# Design review: a minibinder against a DUF4143 domain-containing protein

The target is a DUF4143 domain-containing protein from Mycobacteriaceae.

Target sequence: MSAPHYAMHGAAADAVAIADHVVAVLGRRIYRAARETALQDGIEQVLQEHAFRVDREFRLSSCDRPDFLIDGCVALEVKMRASGSSVLSQLARYASHERVHALVVATPRLSSLSGMPAEIFGVPVRVVALPGPGLAL

Starting binder sequence: MSRQLREIYSKLDKAQEATSQAHIIADEKVEESKNEGNKEAAKLASEIQMDLIEILYLIKVAKKRVHEIDAIERQ

Folding the sequences together gives this model.
């Protein structure tokens, strides 16, 4: 058994499986952030605690920069108050890049993203609601 | 990959970058037009966005075909 240890855990890891794991871990944590950048900090911490490779503010090109690239193949975008149409446009740009095999949109306001398609350009899309302690407060 | 295929791929990369830049600007134009109450300009800018999305898709398809040719040539 000569494969590297990380390859044993990530042998041909399906980007969908990575994205689903990301959704599960992010959805279980409470975030105490009022600003998007503070929310991004919390997200990064959770992902690192679960041993994901996290590249923050990753440049896919000069003009396409997802908030995170996870395990080299999952682009994650954090949106506080984006409309579904503007998020779709941004995700379509990310999905045009060959290294992006899955997309995750993380938001404290899931209702703002109703109607999100399951795929863009053949790239699976996932949405995760980020729980907050004081959304009712 | 052959030099000719690398040149096609390089041009496709540049086209993708320019198209993505145009898409960002069109998105800004949609929002500006809405804020000014210019519904017709907002609609046309939105149609430009959709056209640019289709162009991005075609660039992705073309890149895939470059890889397919490369695979055949290396048989």
């Amino acid at each position: 058994m000569s494969a590297p240890h990380y390859a044993m855990h990530g042998a041909a890891a399906d980007a969908v499986a990575i994205a689903d794991h990301v959704v599960a871990v992010l959805g279980r944590r409470i975030y105490r952030a009022a600003r998007e950048t503070a929310l991004q900090d919390g997200i990064e911490q959770v992902l690192q605690e679960h041993a994901f490779r996290v590249d923050r503010e990753f440049r896919l090109s000069s003009c396409d920069r997802p908030d995170f690239l996870i395990d080299g193949c999952v682009a994650l975008e954090v949106k506080m108050r984006a409309s579904g149409s503007s998020v779709l446009s941004q995700l379509a740009r990310y999905a045009s890049h060959e290294r992006v095999h899955a997309l995750v949109v993380a938001t404290p306001r899931l209702s703002s993203l109703s109607g999100m398609p399951a795929e863009i350009f053949g790239v699976p899309v996932r949405v995760v609601a980020l729980p907050g302690p004081g959304l009712a407060l | 990959m052959s030099r000719q295929l690398r040149e096609i791929y390089s041009k496709l990369d540049k086209a993708q970058e320019a198209t993505s830049q145009a898409h960002i600007i069109a998105d800004e134009k949609v929002e500006e037009s809405k804020n000014e109450g210019n519904k017709e300009a907002a609609k046309l800018a939105s149609e430009i966005q959709m056209d640019l999305i289709e162009i991005l898709y075609l660039i992705k398809v073309a890149k895939k075909r470059v890889h397919e040719i490369d695979a055949i040539e290396r048989q």

Every structure and every effect on binding described here comes from computation, not experiment.

## Round 1: S20W

Binder S20, on helix 1, hydrogen-bonds to target D64. Swapping it for tryptophan is likely, relative to the starting design, to be strongly detrimental to binding.

The variant cannot be placed on the target with confidence, so there are no new contacts to interpret. Tryptophan removes the hydroxyl that pairs with the target's aspartate, and its double ring probably needs far more room than this site offers. The starting design remains the best design so far.

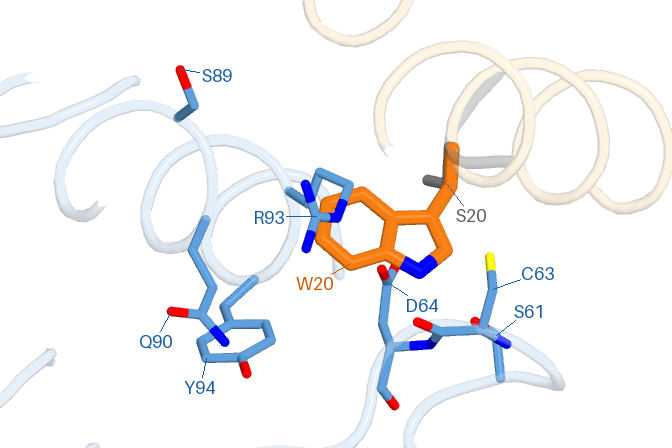
S20W laid onto the earlier design's pose, with the old side chain in gray, the new one in orange and target residues, including C63, D64 and R93, in blue. In every panel, a dashed line is a polar contact in that particular model; the discussion ignores those that don't recur across predictions.

## Round 2: K60I

On helix 2, binder K60 lies against target S96 and hydrogen-bonds to the backbone of target A95 and F121. The predicted binding outcome for K60I, with the starting design as the point of comparison, is a loss.

No reliable bound arrangement emerges for this variant. Lysine carries an amino group on a long, flexible chain that can reach backbone carbonyls. Isoleucine is shorter and its side chain cannot donate a hydrogen bond, which plausibly explains the loss. K60 stays.

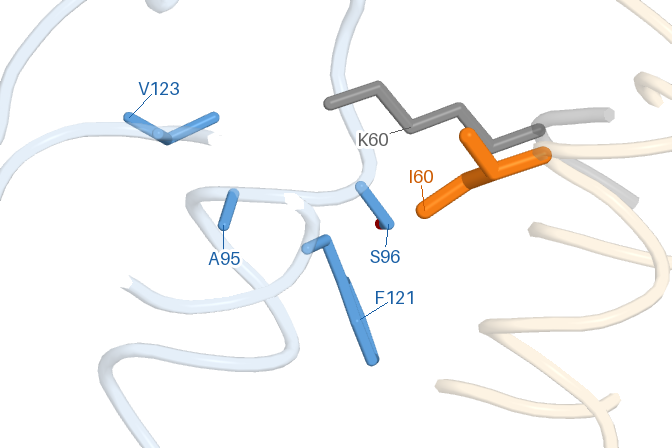
The K60I swap, shown with target A95, S96, F121 and V123.

## Round 3: K63H

Binder K63, about a turn farther along helix 2, rests against target E98. In the prediction, K63H renders the binder neither more nor less potent at binding the target.

Histidine keeps the contact with target E98. Nearby, binder K60 trades its hydrogen bond to the backbone of target F121 for packing against that residue. Since histidine is mostly uncharged at neutral pH, a full positive charge seems unnecessary at position 63. The swap is not carried forward.

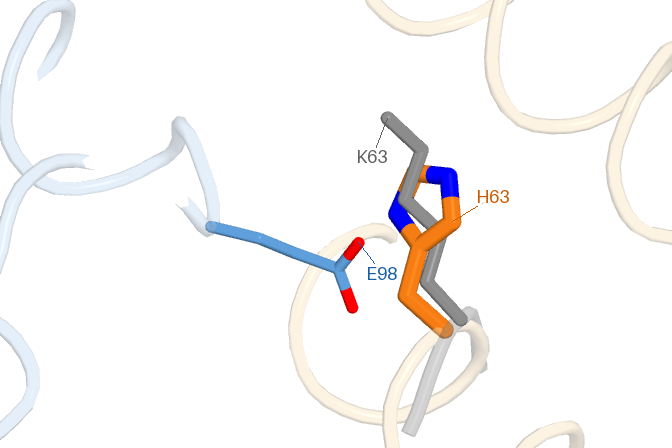
The K63H swap, shown with target E98.

## Round 4: H23N

Binder H23, on helix 1, sits against target S89 and R93 and hydrogen-bonds to the arginine. Applied to this binder, H23N is predicted to be highly beneficial for binding the target.

Asparagine keeps both the hydrogen bond and the packing with target R93, while giving up target S89. New contacts appear around it: binder D27 hydrogen-bonds to target S86, binder Q49 meets target S89, and binder Q16 settles against target S96. A reasonable inference is that the compact amide does the polar job of the histidine ring while letting both helices seat more closely. The H23N variant becomes the best design so far.

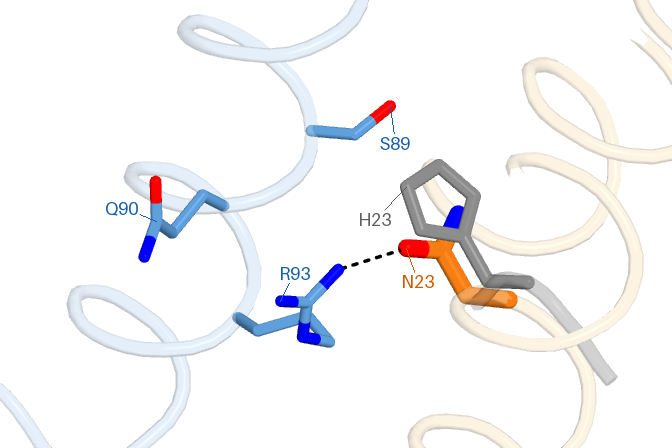
The H23N swap, shown with target S89, Q90 and R93.

## Round 5: L56V

In the design carrying H23N, binder L56 on helix 2 nestles among target R93, S96 and F121. Under L56V, the predicted affinity moves sharply downward.

The modelled complex is too uncertain to show where valine sits. Both residues are hydrophobic, but valine is a carbon shorter, branches next to the backbone and is less comfortable in a helix. It probably cannot fill the space that leucine occupies between these target side chains. L56 is retained.

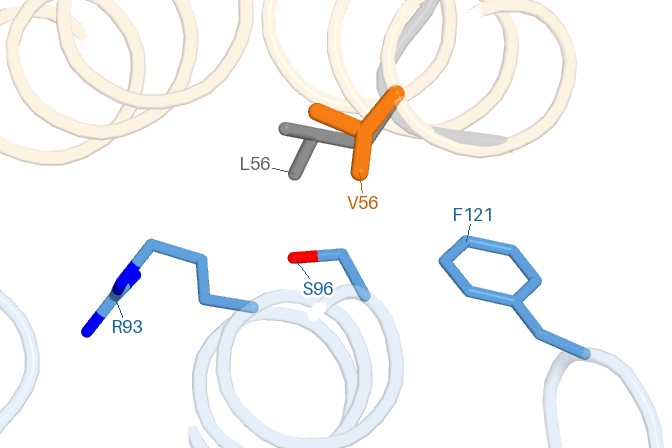
L56V laid onto the earlier design's pose, with target R93, S96 and F121.

## Round 6: I24R

Binder I24, on helix 1, lies against target C63 and R93. Relative to the best design so far, I24R is likely to be very detrimental to binding.

The new arginine still touches target R93 and hydrogen-bonds to the backbone of target C63. Binder D27 exchanges its hydrogen bond to target S86 for one to target S89 and a salt bridge with target R93, while binder Q21 loses a hydrogen bond to target S62.

The added polar contacts do not appear to compensate. The likely costs are the loss of a snug nonpolar fit and the placement of a positive charge beside the target's own arginine. I24 stays.

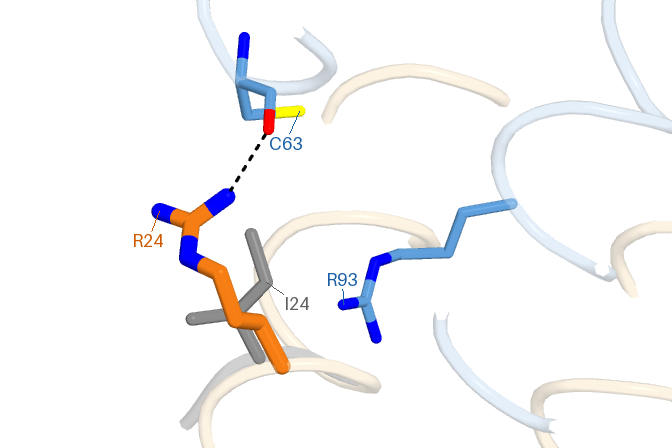
The I24R swap, shown with target C63 and R93.

## Round 7: D27E

Binder D27, on helix 1, hydrogen-bonds to target S86 in the best design so far. Against that design, the computed binding outcome for D27E is a loss.

Glutamate still touches target S86, but the hydrogen bond is gone. The charge is unchanged, so geometry is the probable cause: an extra methylene may carry the carboxylate past the point where it pairs well with the serine. The binder keeps D27.

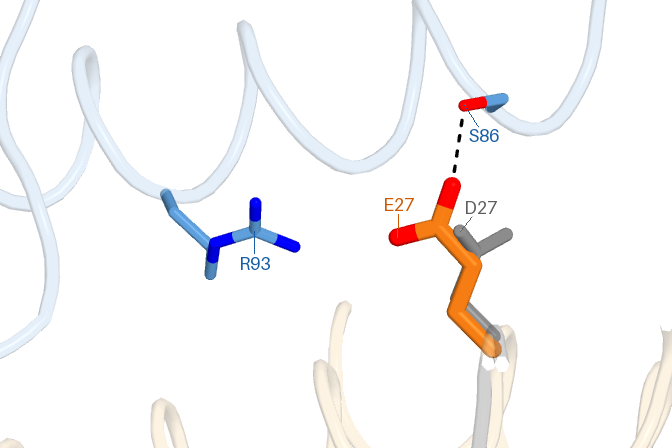
The D27E swap, shown with target S86 and R93.

## Round 8: S20H

With H23N in place, binder S20 on helix 1 hydrogen-bonds to target D64 and also leans on target R93. S20H is predicted to render the binder much less potent at binding the target.

As with tryptophan, the variant has no dependable placement on the target. Histidine can form hydrogen bonds, so polarity alone does not seem to be enough. Taken together, the two swaps suggest a tight site that admits a small hydroxyl side chain but not a ring. S20 is retained.

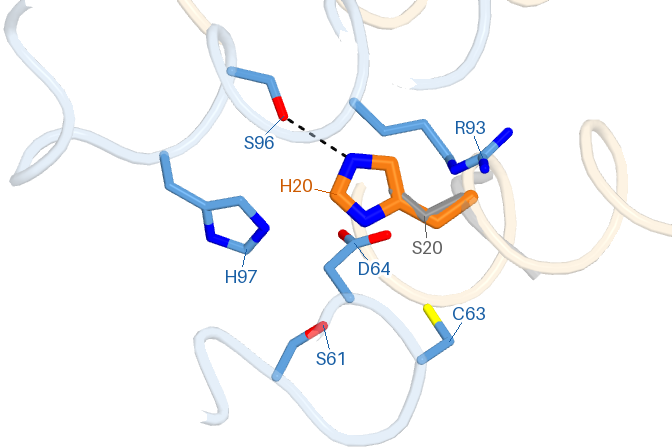
The S20H swap, shown with target residues including C63, D64, R93 and H97.

## Round 9: Y57G

Binder Y57, on helix 2, rests against target F121. Applied to the best design so far, Y57G is predicted to be beneficial for binding.

Glycine only grazes target F121, and binder K60 loses its hydrogen bond to that residue's backbone. These contacts do not explain the gain, and glycine usually makes a helix less stable. One possibility is that the bulky tyrosine hinders the seating of the rest of the interface. The swap is carried forward, making H23N/Y57G the best design so far.

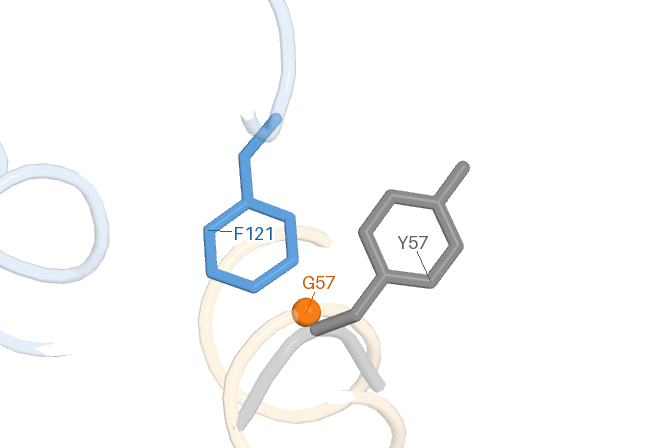
The Y57G swap, shown with target F121.

## Round 10: K34E

Binder K34, on helix 1, has no lasting contact with the target. Under K34E, the predicted affinity essentially does not move.

Glutamate does not engage the target either. Even a charge reversal has little effect here, presumably because the position lies outside the binding surface. The swap is not adopted.

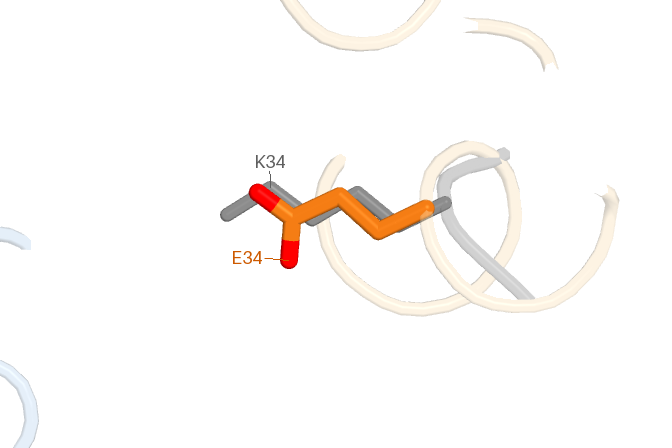
The K34E swap, with no target residue near enough to be drawn.

## Round 11: K60N

In the H23N/Y57G design, binder K60 on helix 2 still hydrogen-bonds to the backbone of target A95 and lies against target S96. Relative to that design, K60N is likely to be strongly detrimental to binding.

Asparagine merely brushes target S96 and F121, with no bond to target A95. Binder L56 also loses contact with target S96, and binder K63 comes away from target E98, although binder H67 gains packing there. Both isoleucine and asparagine are shorter than lysine and uncharged, which suggests that this position needs lysine's reach, its charged tip or both. K60 stays.

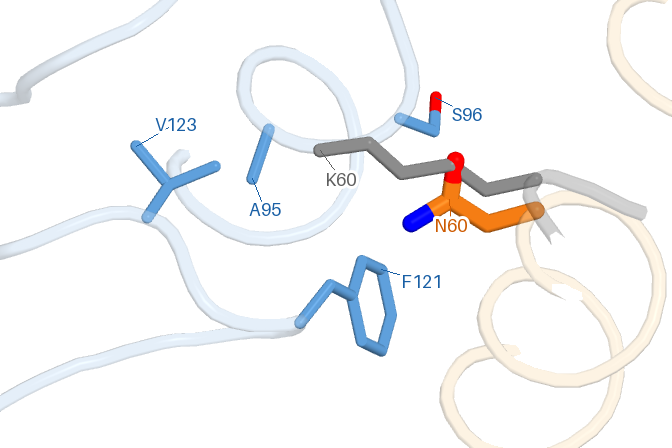
The K60N swap, shown with target A95, S96, F121 and V123.

## Round 12: E36D

Binder E36, on helix 1, does not consistently touch the target. The modelled binding outcome for E36D, compared with the best design so far, is a wash.

Aspartate likewise finds no steady partner. The swap preserves the charge and shortens a side chain that the interface apparently does not use. E36 is kept.

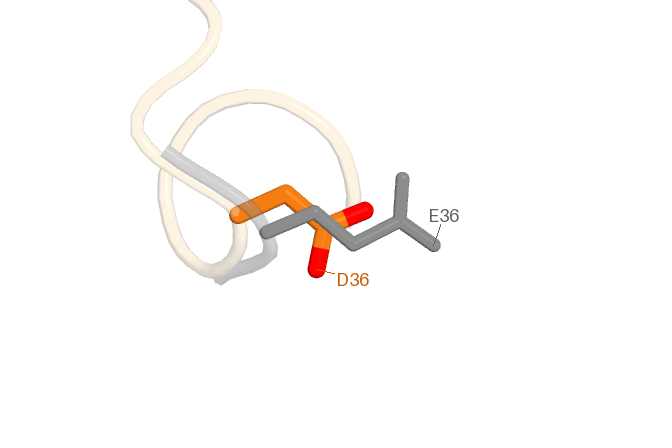
The E36D swap, with no target residue close enough to appear.

## Round 13: D51E

Binder D51 sits on helix 2 without a persistent target contact. D51E is expected to leave the binder neither more nor less potent at binding the target.

The longer side chain gains no contact. The same chemical change is a predicted loss at binder position 27, so side-chain length seems to matter where the carboxylate has a specific partner to meet. D51 stays.

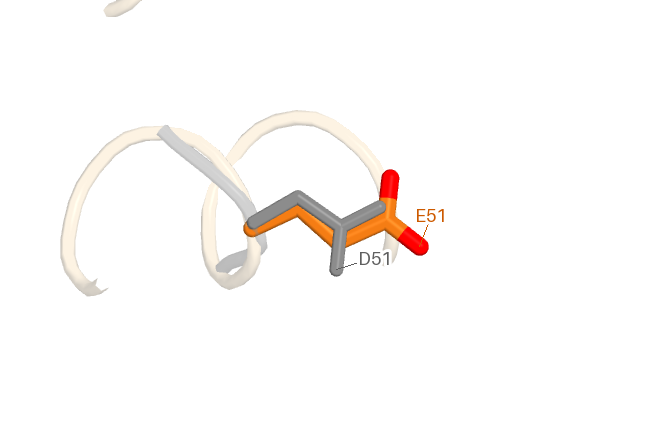
The D51E swap, with no target residue within drawing range.

## Round 14: G57K

Binder G57, introduced on helix 2 in round 9, makes only glancing contact with target F121. Applied to this binder, G57K is predicted to be neutral for binding.

Lysine restores packing against target F121 with no evident benefit. Glycine and lysine perform alike and tyrosine does worse than glycine, so contact from this position seems to add little. A flexible chain may be accommodated where a rigid ring is awkward. G57 remains in place.

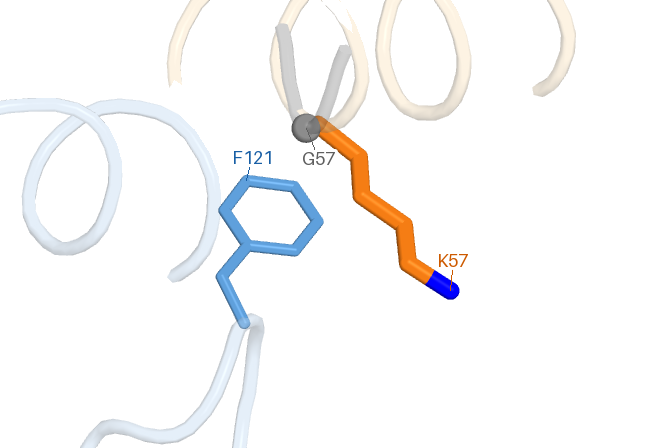
The G57K swap, shown with target F121.

## Round 15: Q49H

Binder Q49, on helix 2, both hydrogen-bonds to target S89 and rests against it. Under Q49H, the computed affinity moves downward.

Histidine preserves the hydrogen bond but not the packing, and binder I53 loses its contact with target A92. Binder K60 regains its bond to the backbone of target F121, which is apparently not enough to compensate. The stiffer ring may shift helix 2 away from its close fit at this part of the site. Q49 is retained.

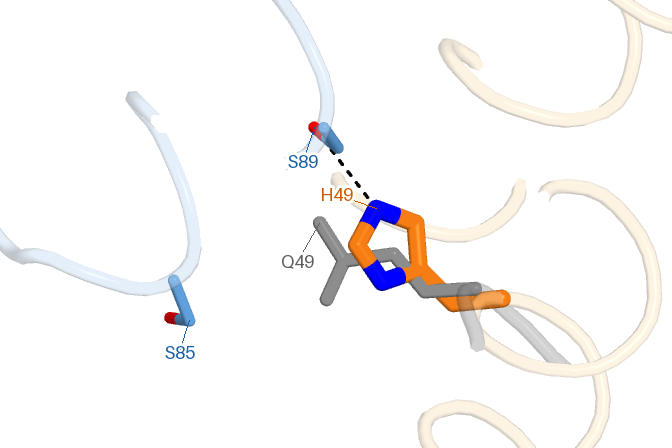
The Q49H swap, shown with target S85 and S89.

## Round 16: R74L

Binder R74, near the end of helix 2, forms no stable contact with the target. R74L is likely, relative to the best design so far, to be neutral for binding.

Leucine picks up no contact either, probably because this end of the binder lies beyond the interface. The swap is not carried forward.

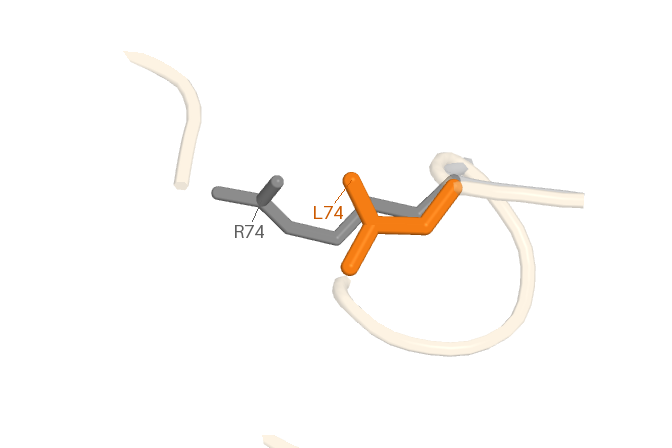
The R74L swap, with no target residue near enough to be shown.

## The final design: H23N/Y57G

The best design overall carries H23N/Y57G. Its complex is modelled with confidence, and it is predicted to bind far better than the starting design.

Final binder sequence: MSRQLREIYSKLDKAQEATSQANIIADEKVEESKNEGNKEAAKLASEIQMDLIEILGLIKVAKKRVHEIDAIERQ

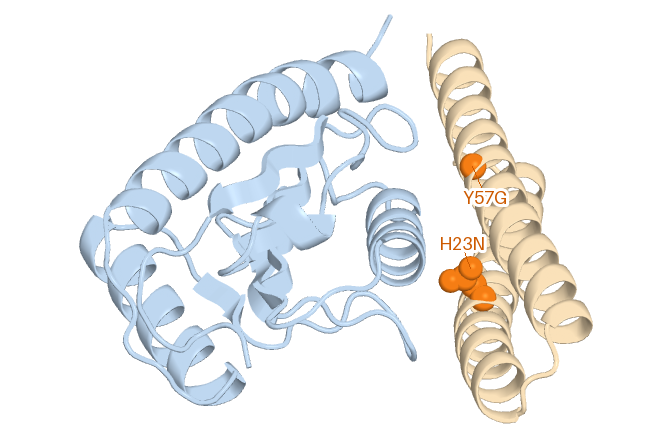
The whole final complex, with the target in pale blue, the binder in pale orange and the H23N/Y57G positions as orange spheres.

## What this target wants from a binder

On binder helix 1, the predictions favor compact side chains around target R93. These are a small hydroxyl at position 20 for target D64, a short amide at 23 for R93 itself, a nonpolar residue at 24 against target C63, and aspartate at 27 for target S86. Rings at 20 or 23, arginine at 24 and a longer acid at 27 are all disfavored.

On helix 2, they favor a flexible amide at 49 for target S89, leucine at 56 among target R93, S96 and F121, and lysine at 60 to reach the backbone of target A95. They argue against histidine at 49 and shorter side chains at 56 or 60. Position 57 accepts glycine or lysine and does less well with tyrosine, while the bond from binder K60 to the backbone of target F121 appears dispensable.

Binder Y9 and H67 hydrogen-bond to target E98, binder Q16 to target S96 and H97, and binder E17 to target S62. Binder Q21 lies against target C63, and binder I53 against target S89, A92 and F121. None of these binder positions is varied, so their preferences remain open. Binder position 63 tolerates histidine, and the swaps at 34, 36, 51 and 74 make little predicted difference. Overall, the predictions favor side chains whose length and shape fit the site over added bulk or extra polar contacts.